# Editing a nanobody against an ArsR-family regulator

A glutamate stands out from one helix of the target, an ArsR-family DNA-binding transcriptional regulator from Actinomycetes, with an arginine one turn away and phenylalanines on a nearby strand. This site was the setting for a series of edits to a 113-residue nanobody. All structures and binding effects here are model predictions, and experiments might show otherwise.

Target sequence, possibly one domain of the protein: MADLQEVLRAVADPARRRVLELLRSGGASAGELSRATGLSPSALSYHLVKLKEAGLVREDKQGRFVFYHLNLTVLEDAAVWFAGFAGRGGDGHE

Starting nanobody: DVQLQASGGGSVQAGGSLRLSCVASQNLDSIVMVGWYRQVPGSQRERVALIDGDETDYAGSVEGRFTISRDNAKNSIYLQMNNLKPEDSAVYYCRAADNQFYWGQGTQVTVSS

Modelled complex:
Amino acid sequence: MADLQEVLRAVADPARRRVLELLRSGGASAGELSRATGLSPSALSYHLVKLKEAGLVREDKQGRFVFYHLNLTVLEDAAVWFAGFAGRGGDGHE
Amino acid sequence: DVQLQASGGGSVQAGGSLRLSCVASQNLDSIVMVGWYRQVPGSQRERVALIDGDETDYAGSVEGRFTISRDNAKNSIYLQMNNLKPEDSAVYYCRAADNQFYWGQGTQVTVSS
């Protein structure tokens, strides 16, 4: 299981949240993410490392480009934790 | 805002070919990254092919069979799909990536054995 502290630390950064939002519709290459976020390749690489260390994204190295995908299990676990405070924890965010 | 219109899907027997087309509402000259994705029910959209400037990328399962191309004069992105297999059956989406991701509507490809 991903460490909730690491997940919360990772999503505190707005640039990392933007990366996660972009990945909602499917995977993307580092180049696509750099262009969509306006981050330089090195700045994006730093953020992708942080997201990967938190377990929020996974790499796919099968092609010429490295692709990134959301790890939905980790995100769902965090969402359940947040929902518990609202009294809606049993209502189907899964 | 870029709007994309995909077409060319359909039903074909295994071994057959289809050509998908995607027409953009705006000039694509400044959009360096374009691609095709596909989705089967219950899964995330997966990349099929991508153009990034002068470089192309293909999923391993389609390399050698599919060819992505673009024609900036026609604001169009194409996917030539040859030697189709039943596992290629999916909804196909075109995408342009700029300061955000612009998705076309899906077009269904169904390959029967």

Residues are numbered sequentially along each chain, without an antibody numbering scheme. Edits always refer to the nanobody, whose binding loops are CDR1, CDR2 and CDR3. Each trial was compared with the parent, meaning the best design up to that point.

## Trial 1: Asp52→Arg

Asp52, in CDR2, rested against the target's Phe65. Predicted binding strength was far lower than the parent's. The variant had no reliable placement on the target. Reversing the charge probably brought a long, positive side chain too near the target's Arg35.

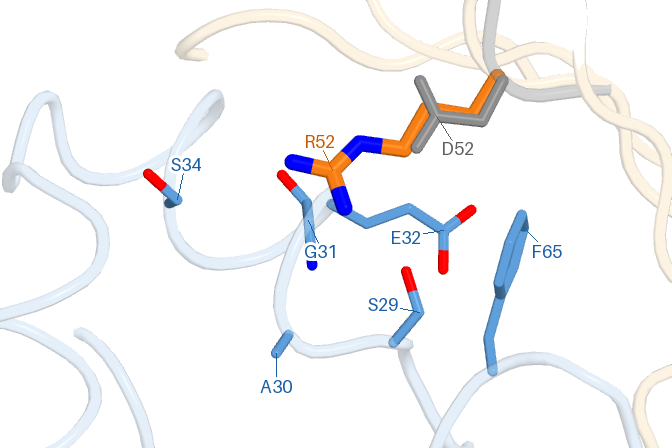
Asp52→Arg laid onto the parent's pose near target Ser29, Glu32 and Phe65, with the old side chain gray, the new one orange and target residues blue. Here and below, any dashes link polar atoms that lie close in one sampled model; only those that persist from model to model count as bonds in the text.

## Trial 2: Asn99→Trp

Asn99, in CDR3, hydrogen-bonded through its backbone to the target's Arg18. The edit was predicted to be strongly destabilizing for binding, and the variant's position became uncertain. A backbone bond needs no particular side chain, so the bulky indole may instead have crowded the target or reshaped the loop.

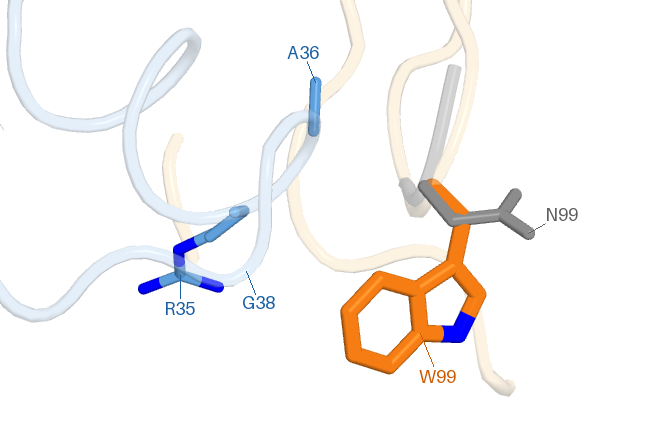
Asn99→Trp beside target Arg35, Ala36 and Gly38.

## Trial 3: Glu55→Gln + Asn99→Tyr

Glu55, in CDR2, only brushed the target's Arg64 and Phe65, while Asn99 had its backbone bond to target Arg18. The computed effect on binding was negative. Gln55 lay against Arg64, and Tyr99 exchanged the Arg18 bond for a backbone-to-backbone bond with target Arg35. Removing a negative charge near Arg64, shifting CDR3, or both could explain the loss.

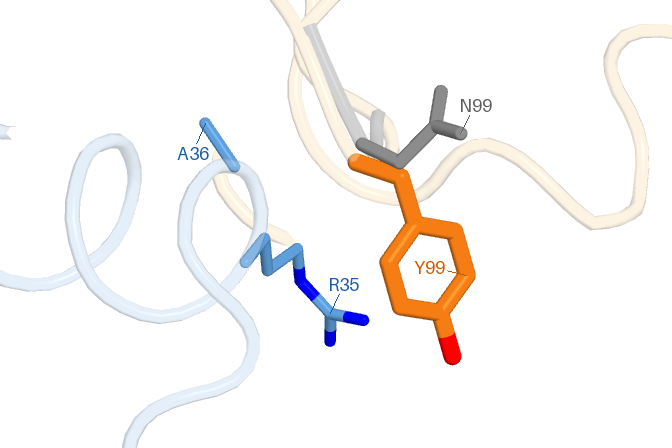
Asn99→Tyr beside target Arg35 and Ala36.

## Trial 4: Met33→Lys

Met33, in CDR1, lay across Gly31, Glu32 and Arg35 of the target helix. In silico, the edit lowered affinity, and no dependable complex emerged. Lysine might have paired with Glu32, but the nanobody's Arg95 already did so, and repulsion from Arg35 probably mattered more.

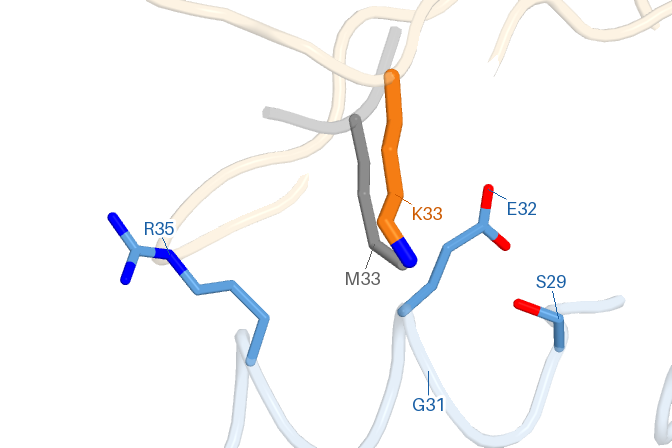
Met33→Lys near target Gly31, Glu32 and Arg35.

## Trial 5: Asp57→Asn + Phe101→Ile

Asp57, in CDR2, hydrogen-bonded to the backbone of target Arg64 and Phe65 and leaned on the latter. Phe101, in CDR3, nestled among target Leu22, Ala28, Glu32 and Ala36. Modelled binding was much weaker than the parent's, with no well-defined arrangement. Isoleucine may have filled that largely nonpolar patch poorly, though the edits were not separated.

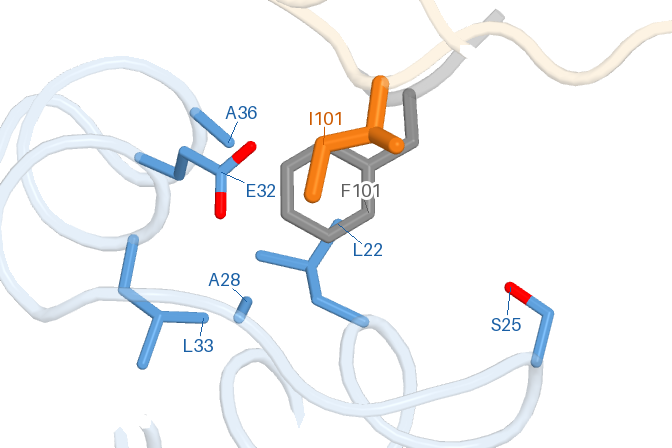
Phe101→Ile among target Leu22, Ala28, Glu32, Leu33 and Ala36.

## Trial 6: Ser30→Phe + Arg95→Tyr

Ser30, in CDR1, had no lasting target contact. Arg95, in CDR3, formed a salt bridge with the target's Glu32 and a hydrogen bond to the backbone of its Gly27. The pair was predicted to destabilize binding severely, and the variant could not be placed reliably. Tyrosine cannot supply the salt bridge, making it the likelier cause, although Phe30 may have contributed.

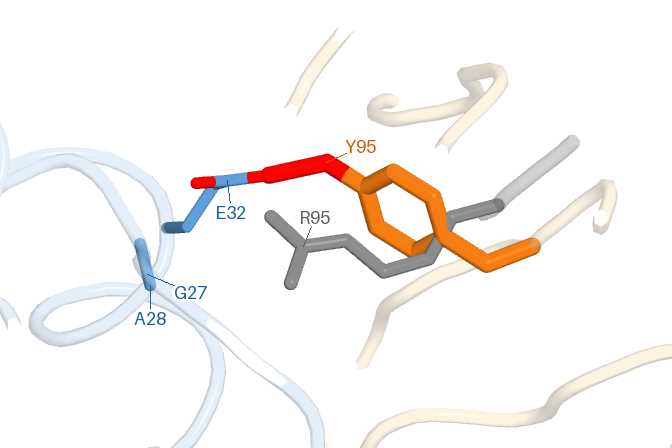
Arg95→Tyr facing target Gly27, Ala28 and Glu32.

## Trial 7: Leu50→Ile + Glu55→Ser + Ala97→Tyr

Leu50, in CDR2, contacted the target's Glu32, Phe65 and Phe67, and Glu55 grazed its Arg64 and Phe65. Ala97, in CDR3, sat against target Glu32. The predicted effect on binding was strongly negative, leaving the complex ill-defined. Isoleucine branches nearer the backbone than leucine, and tyrosine is far larger than alanine, so either could have spoiled the fit around Glu32.

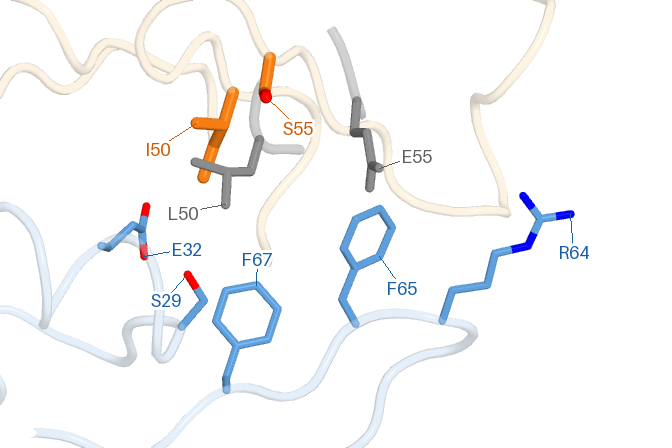
Leu50→Ile + Glu55→Ser near target Glu32, Arg64, Phe65 and Phe67.

## Trial 8: Asp57→Leu + Phe101→Leu

Asp57 bonded to the target backbone at Arg64 and Phe65, and Phe101 covered the patch around target Leu22. In silico, affinity fell, and the binding geometry was uncertain. A leucine side chain can neither accept hydrogen bonds nor match a flat aromatic ring, so both positions may have suffered.

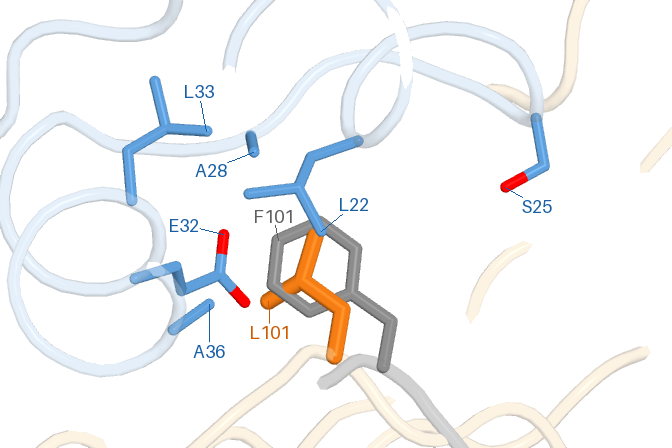
Phe101→Leu among target Leu22, Ala28, Glu32, Leu33 and Ala36.

## Trial 9: Met33→Gln + Ala97→Glu

Met33 spanned the target's Gly31, Glu32 and Arg35, and Ala97 also touched Glu32. Predicted binding strength dropped far below the parent's, and no trustworthy structure resulted. Glu97 would have put a larger, negative group beside the target's own glutamate, a plausible cause, but the share due to Gln33 is unknown.

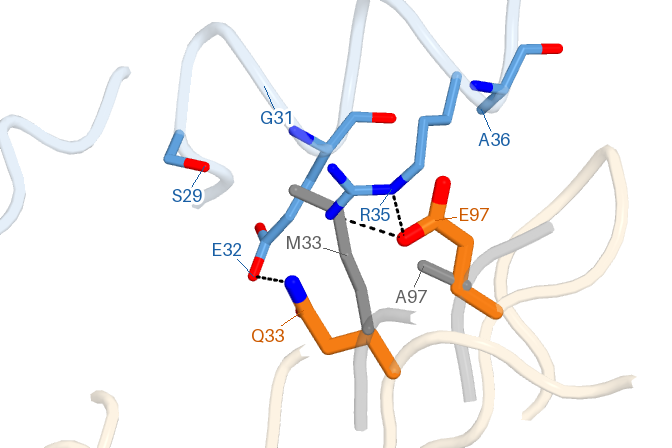
Met33→Gln + Ala97→Glu near target Gly31, Glu32, Arg35 and Ala36.

## Trial 10: Ala97→Arg + Phe101→Tyr

Ala97 and Phe101 both met the target's Glu32, with the ring also reaching its Leu22, Ala28 and Ala36. The edits were computed to be highly destabilizing for binding, and the nanobody found no settled position. Tyrosine, glutamate and arginine at 97 had now all accompanied large losses, suggesting limited room regardless of charge. Tyr101 may also have pushed a hydroxyl into nonpolar surroundings.

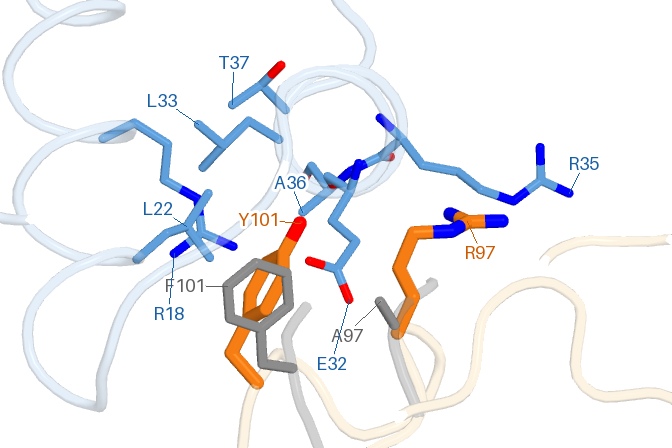
Ala97→Arg + Phe101→Tyr laid onto the parent's pose near target Arg18, Leu22, Glu32, Arg35 and Ala36.

## Trial 11: Asp52→Val + Asp57→Phe + Gln100→Met

Both aspartates touched the target's Phe65, with Asp57 also bonding to the backbone there. Gln100, in CDR3, skimmed target Arg18 and Ala36. The modelled effect on binding was sharply negative, and the placement was unreliable. Nonpolar groups might seem suited to Phe65, but losing hydrogen-bond acceptors and negative charge probably outweighed any added packing.

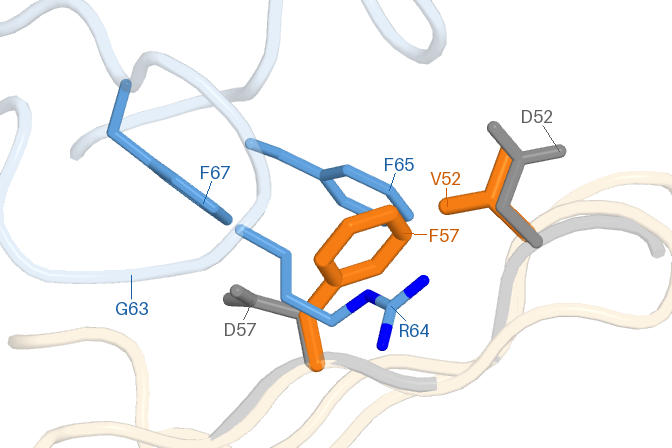
Asp52→Val + Asp57→Phe laid onto the parent's pose near target Arg64, Phe65 and Phe67.

## Trial 12: Asp98→Ala

Asp98, in CDR3, formed a backbone-to-backbone hydrogen bond with the target's Ala36. In silico, the edit raised affinity greatly, and the variant became the parent.

Ala98 kept that bond. Elsewhere, the backbone of nanobody Ile31 bonded to target Arg35, while Val32 lost contact with that arginine. The nanobody's Met33 and Tyr37 reached target Phe65 and Phe67, respectively. The aspartate side chain had no evident partner, so removing it may have avoided the cost of shedding water from a charge, or let the loop settle better.

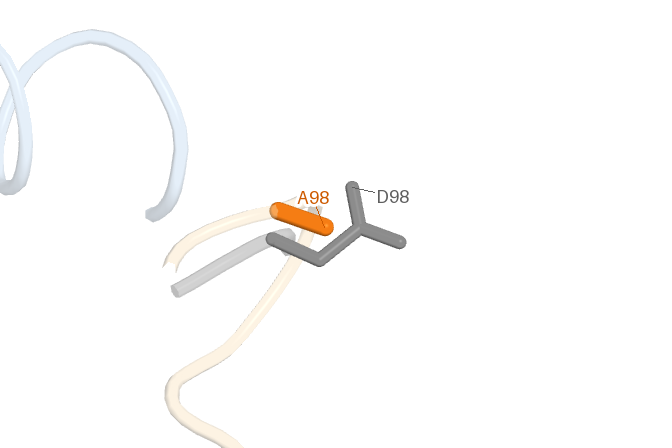
Asp98→Ala, with no target residue near enough to be drawn.

## Trial 13: Met33→Glu + Asp57→Asn

Met33 now touched the target's Gly31, Glu32, Arg35 and Phe65, and Asp57 still bonded to the backbone of target Arg64 and Phe65. Predicted binding strength was higher than the parent's, and both edits were carried forward.

Glu33 formed a salt bridge with Arg35, consistent with the earlier inference that lysine was repelled there. Asn57 traded the backbone bonds for a hydrogen bond to target Gln62 and lay against Phe65 and Phe67. In the nanobody, Val32 regained Arg35, Ile31 and Asp52 lost their bonds to it, and Tyr37 left Phe67. Neither edit can take sole credit, but the acceptance of Asn57 pointed toward Ile101 as the problem in trial 5.

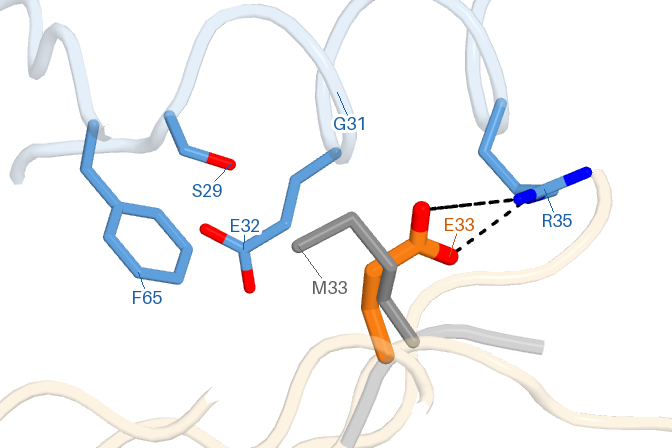
Met33→Glu near target Gly31, Glu32, Arg35 and Phe65.

## Trial 14: Asp52→Glu + Asn99→Asp + Gln100→Thr

Asp52 rested on the target's Phe65. Asn99 and Gln100 made only glancing contact with target Arg18 and Ala36, and Asn99 also with Arg35. The edits were predicted to be stabilizing for binding, and all three entered the parent.

Glu52 kept Phe65 and hydrogen-bonded to target Ser29, probably thanks to its extra methylene. Thr100 hydrogen-bonded to Arg18, Asp99 remained peripheral, and the nanobody's Ala97 gained contact with Arg35. The new hydrogen bonds plausibly explained the gain, though neither was tested alone.

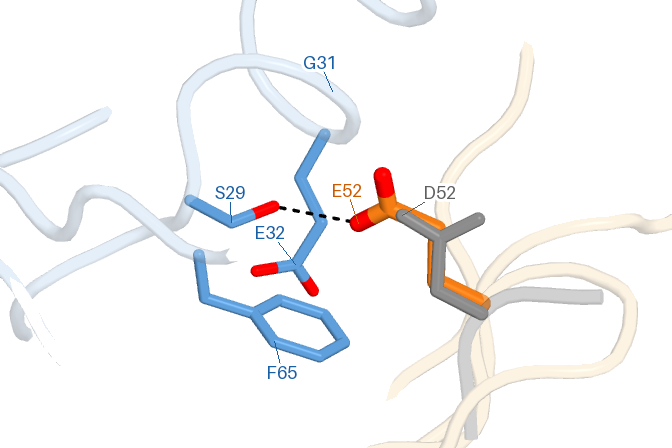
Asp52→Glu near target Ser29, Gly31, Glu32 and Phe65.

## Trial 15: Arg95→Lys + Phe101→Val

Arg95 engaged the target's Glu32 and Gly27 backbone, while Phe101 contacted target Leu22, Ala28, Glu32, Leu33 and Ala36. The computed effect on binding was strongly negative, with no credible complex. Lysine kept the charge but lacked arginine's broad hydrogen-bonding head, and valine probably left much of the patch uncovered. Either change might have been enough.

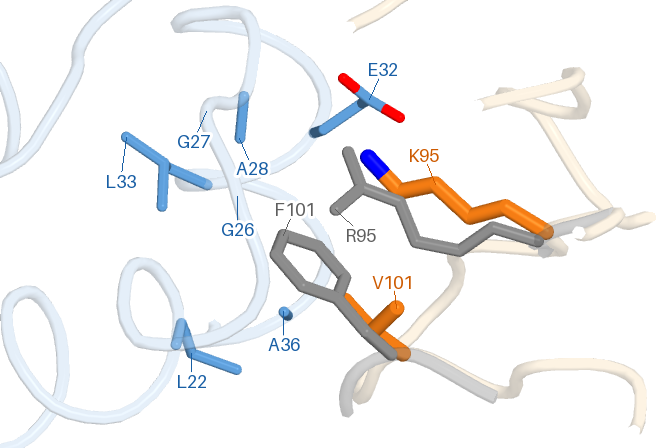
Arg95→Lys + Phe101→Val laid onto the parent's pose near target Leu22, Gly27, Glu32 and Ala36.

## Trial 16: Val32→Asp + Glu52→Asp + Thr56→Ile

Val32, in CDR1, leaned on the target's Arg35. Glu52 bonded to target Ser29 and touched Phe65, which Thr56 in CDR2 just grazed. In silico, the combination lowered affinity. Asp32 gained a salt bridge with Arg35, and Ile56 stayed marginal. However, Asp52 no longer reached Ser29, and the nanobody's Asn57 lost target Gln62. Another charge pair at an arginine already partnered by Glu33 apparently could not offset those losses.

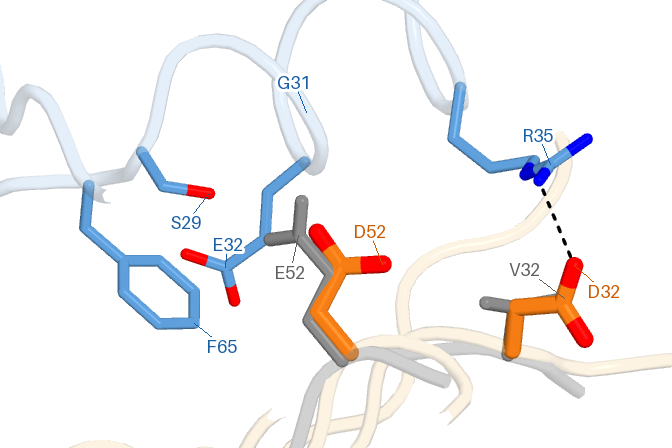
Val32→Asp + Glu52→Asp near target Ser29, Glu32, Arg35 and Phe65.

## Trial 17: Asp99→Asn

Asp99 lightly touched the target's Arg18 and Ala36. Predicted binding strength was about level with that of the parent, which was retained. Asn99 brushed the same residues and target Arg35. The charge at 99 therefore seemed unimportant, suggesting that the gain in trial 14 came from Glu52, Thr100 or both.

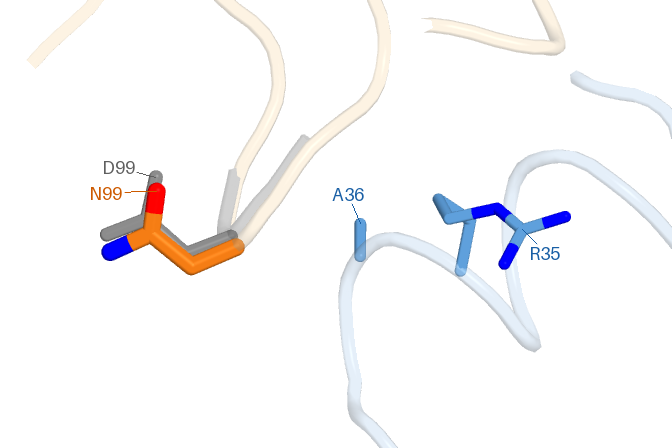
Asp99→Asn beside target Arg35 and Ala36.

## Trial 18: Ala98→Gly + Asp99→Arg

Ala98 held the backbone bond to the target's Ala36, and Asp99 skimmed that residue and target Arg18. The pair was modelled as destabilizing for binding. Gly98 kept its bond and the Arg99 backbone bonded to Arg18, but the nanobody's Ala97 lost target Arg35. These contacts did not clearly explain the decline. Glycine may have loosened the loop, or the large, positive Arg99 may have been unwelcome near the target's arginines.

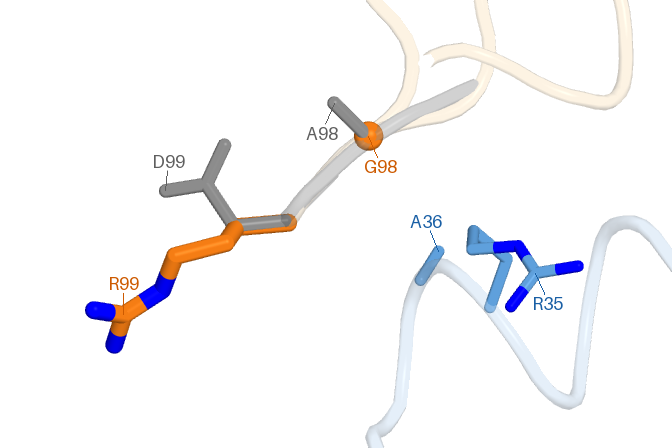
Ala98→Gly + Asp99→Arg beside target Arg35 and Ala36.

## Trial 19: Val32→Pro + Leu50→Glu

Val32 touched the target's Arg35, and Leu50 lay against its Glu32, Phe65 and Phe67. The predicted effect on binding was severely negative, and the variant lacked a dependable placement. Glu50 would have set a negative charge between aromatic rings and another carboxylate, while proline could have distorted CDR1.

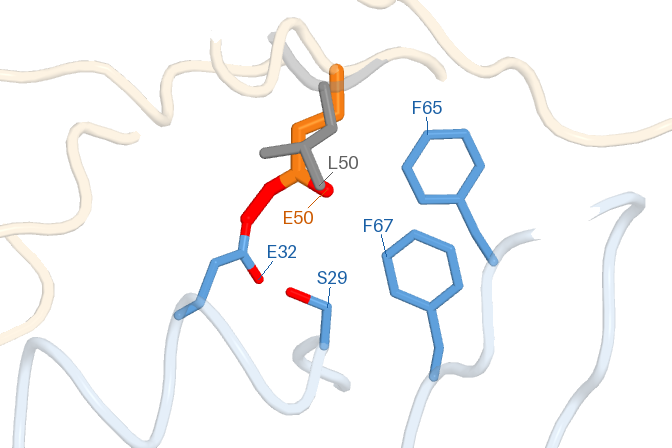
Leu50→Glu near target Ser29, Glu32, Phe65 and Phe67.

## What the target asks of a binder

The best design came from trial 14 and carried Met33→Glu + Asp52→Glu + Asp57→Asn + Asp98→Ala + Asn99→Asp + Gln100→Thr. Its interface was modelled with confidence, and it was predicted to bind far better than the starting nanobody.

Final sequence: DVQLQASGGGSVQAGGSLRLSCVASQNLDSIVEVGWYRQVPGSQRERVALIEGDETNYAGSVEGRFTISRDNAKNSIYLQMNNLKPEDSAVYYCRAAADTFYWGQGTQVTVSS

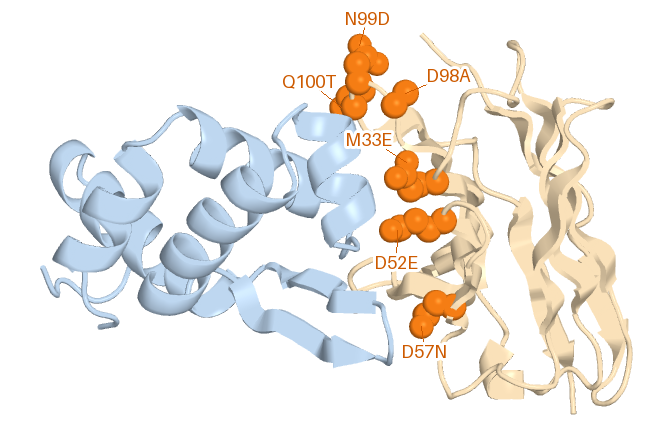
The whole final complex, with the target pale blue, the nanobody pale orange and side chains that differ from the start as orange spheres.

The predictions favor keeping the nanobody's Arg95 and framework Tyr37, both bonded to the target's Glu32 and Gly27 backbone. They also favor Phe101 on the patch around target Leu22, and Leu50 against target Phe65 and Phe67. The evidence is indirect, since Tyr37 was never edited and the others changed only in combinations. The unedited framework residues Gln44, Arg47 and Trp103 added contacts with target Leu72, Phe67 and Ser25, respectively.

Around this core, the predictions favor polar groups matched in charge and reach. Glutamates at 33 and 55 paired with target Arg35 and Arg64, while Glu52, Asn57 and Thr100 hydrogen-bonded to target Ser29, Gln62 and Arg18, respectively. In CDR3 they favor alanine at 97 and 98 and a small polar residue at 99.

They disfavor positive charge at 33 or 52, aspartate at 98 and bulk at 99. With less certainty, they also disfavor larger residues at 97, charge at 50, nonpolar residues at 57, and even conservative replacements for Arg95 or Phe101.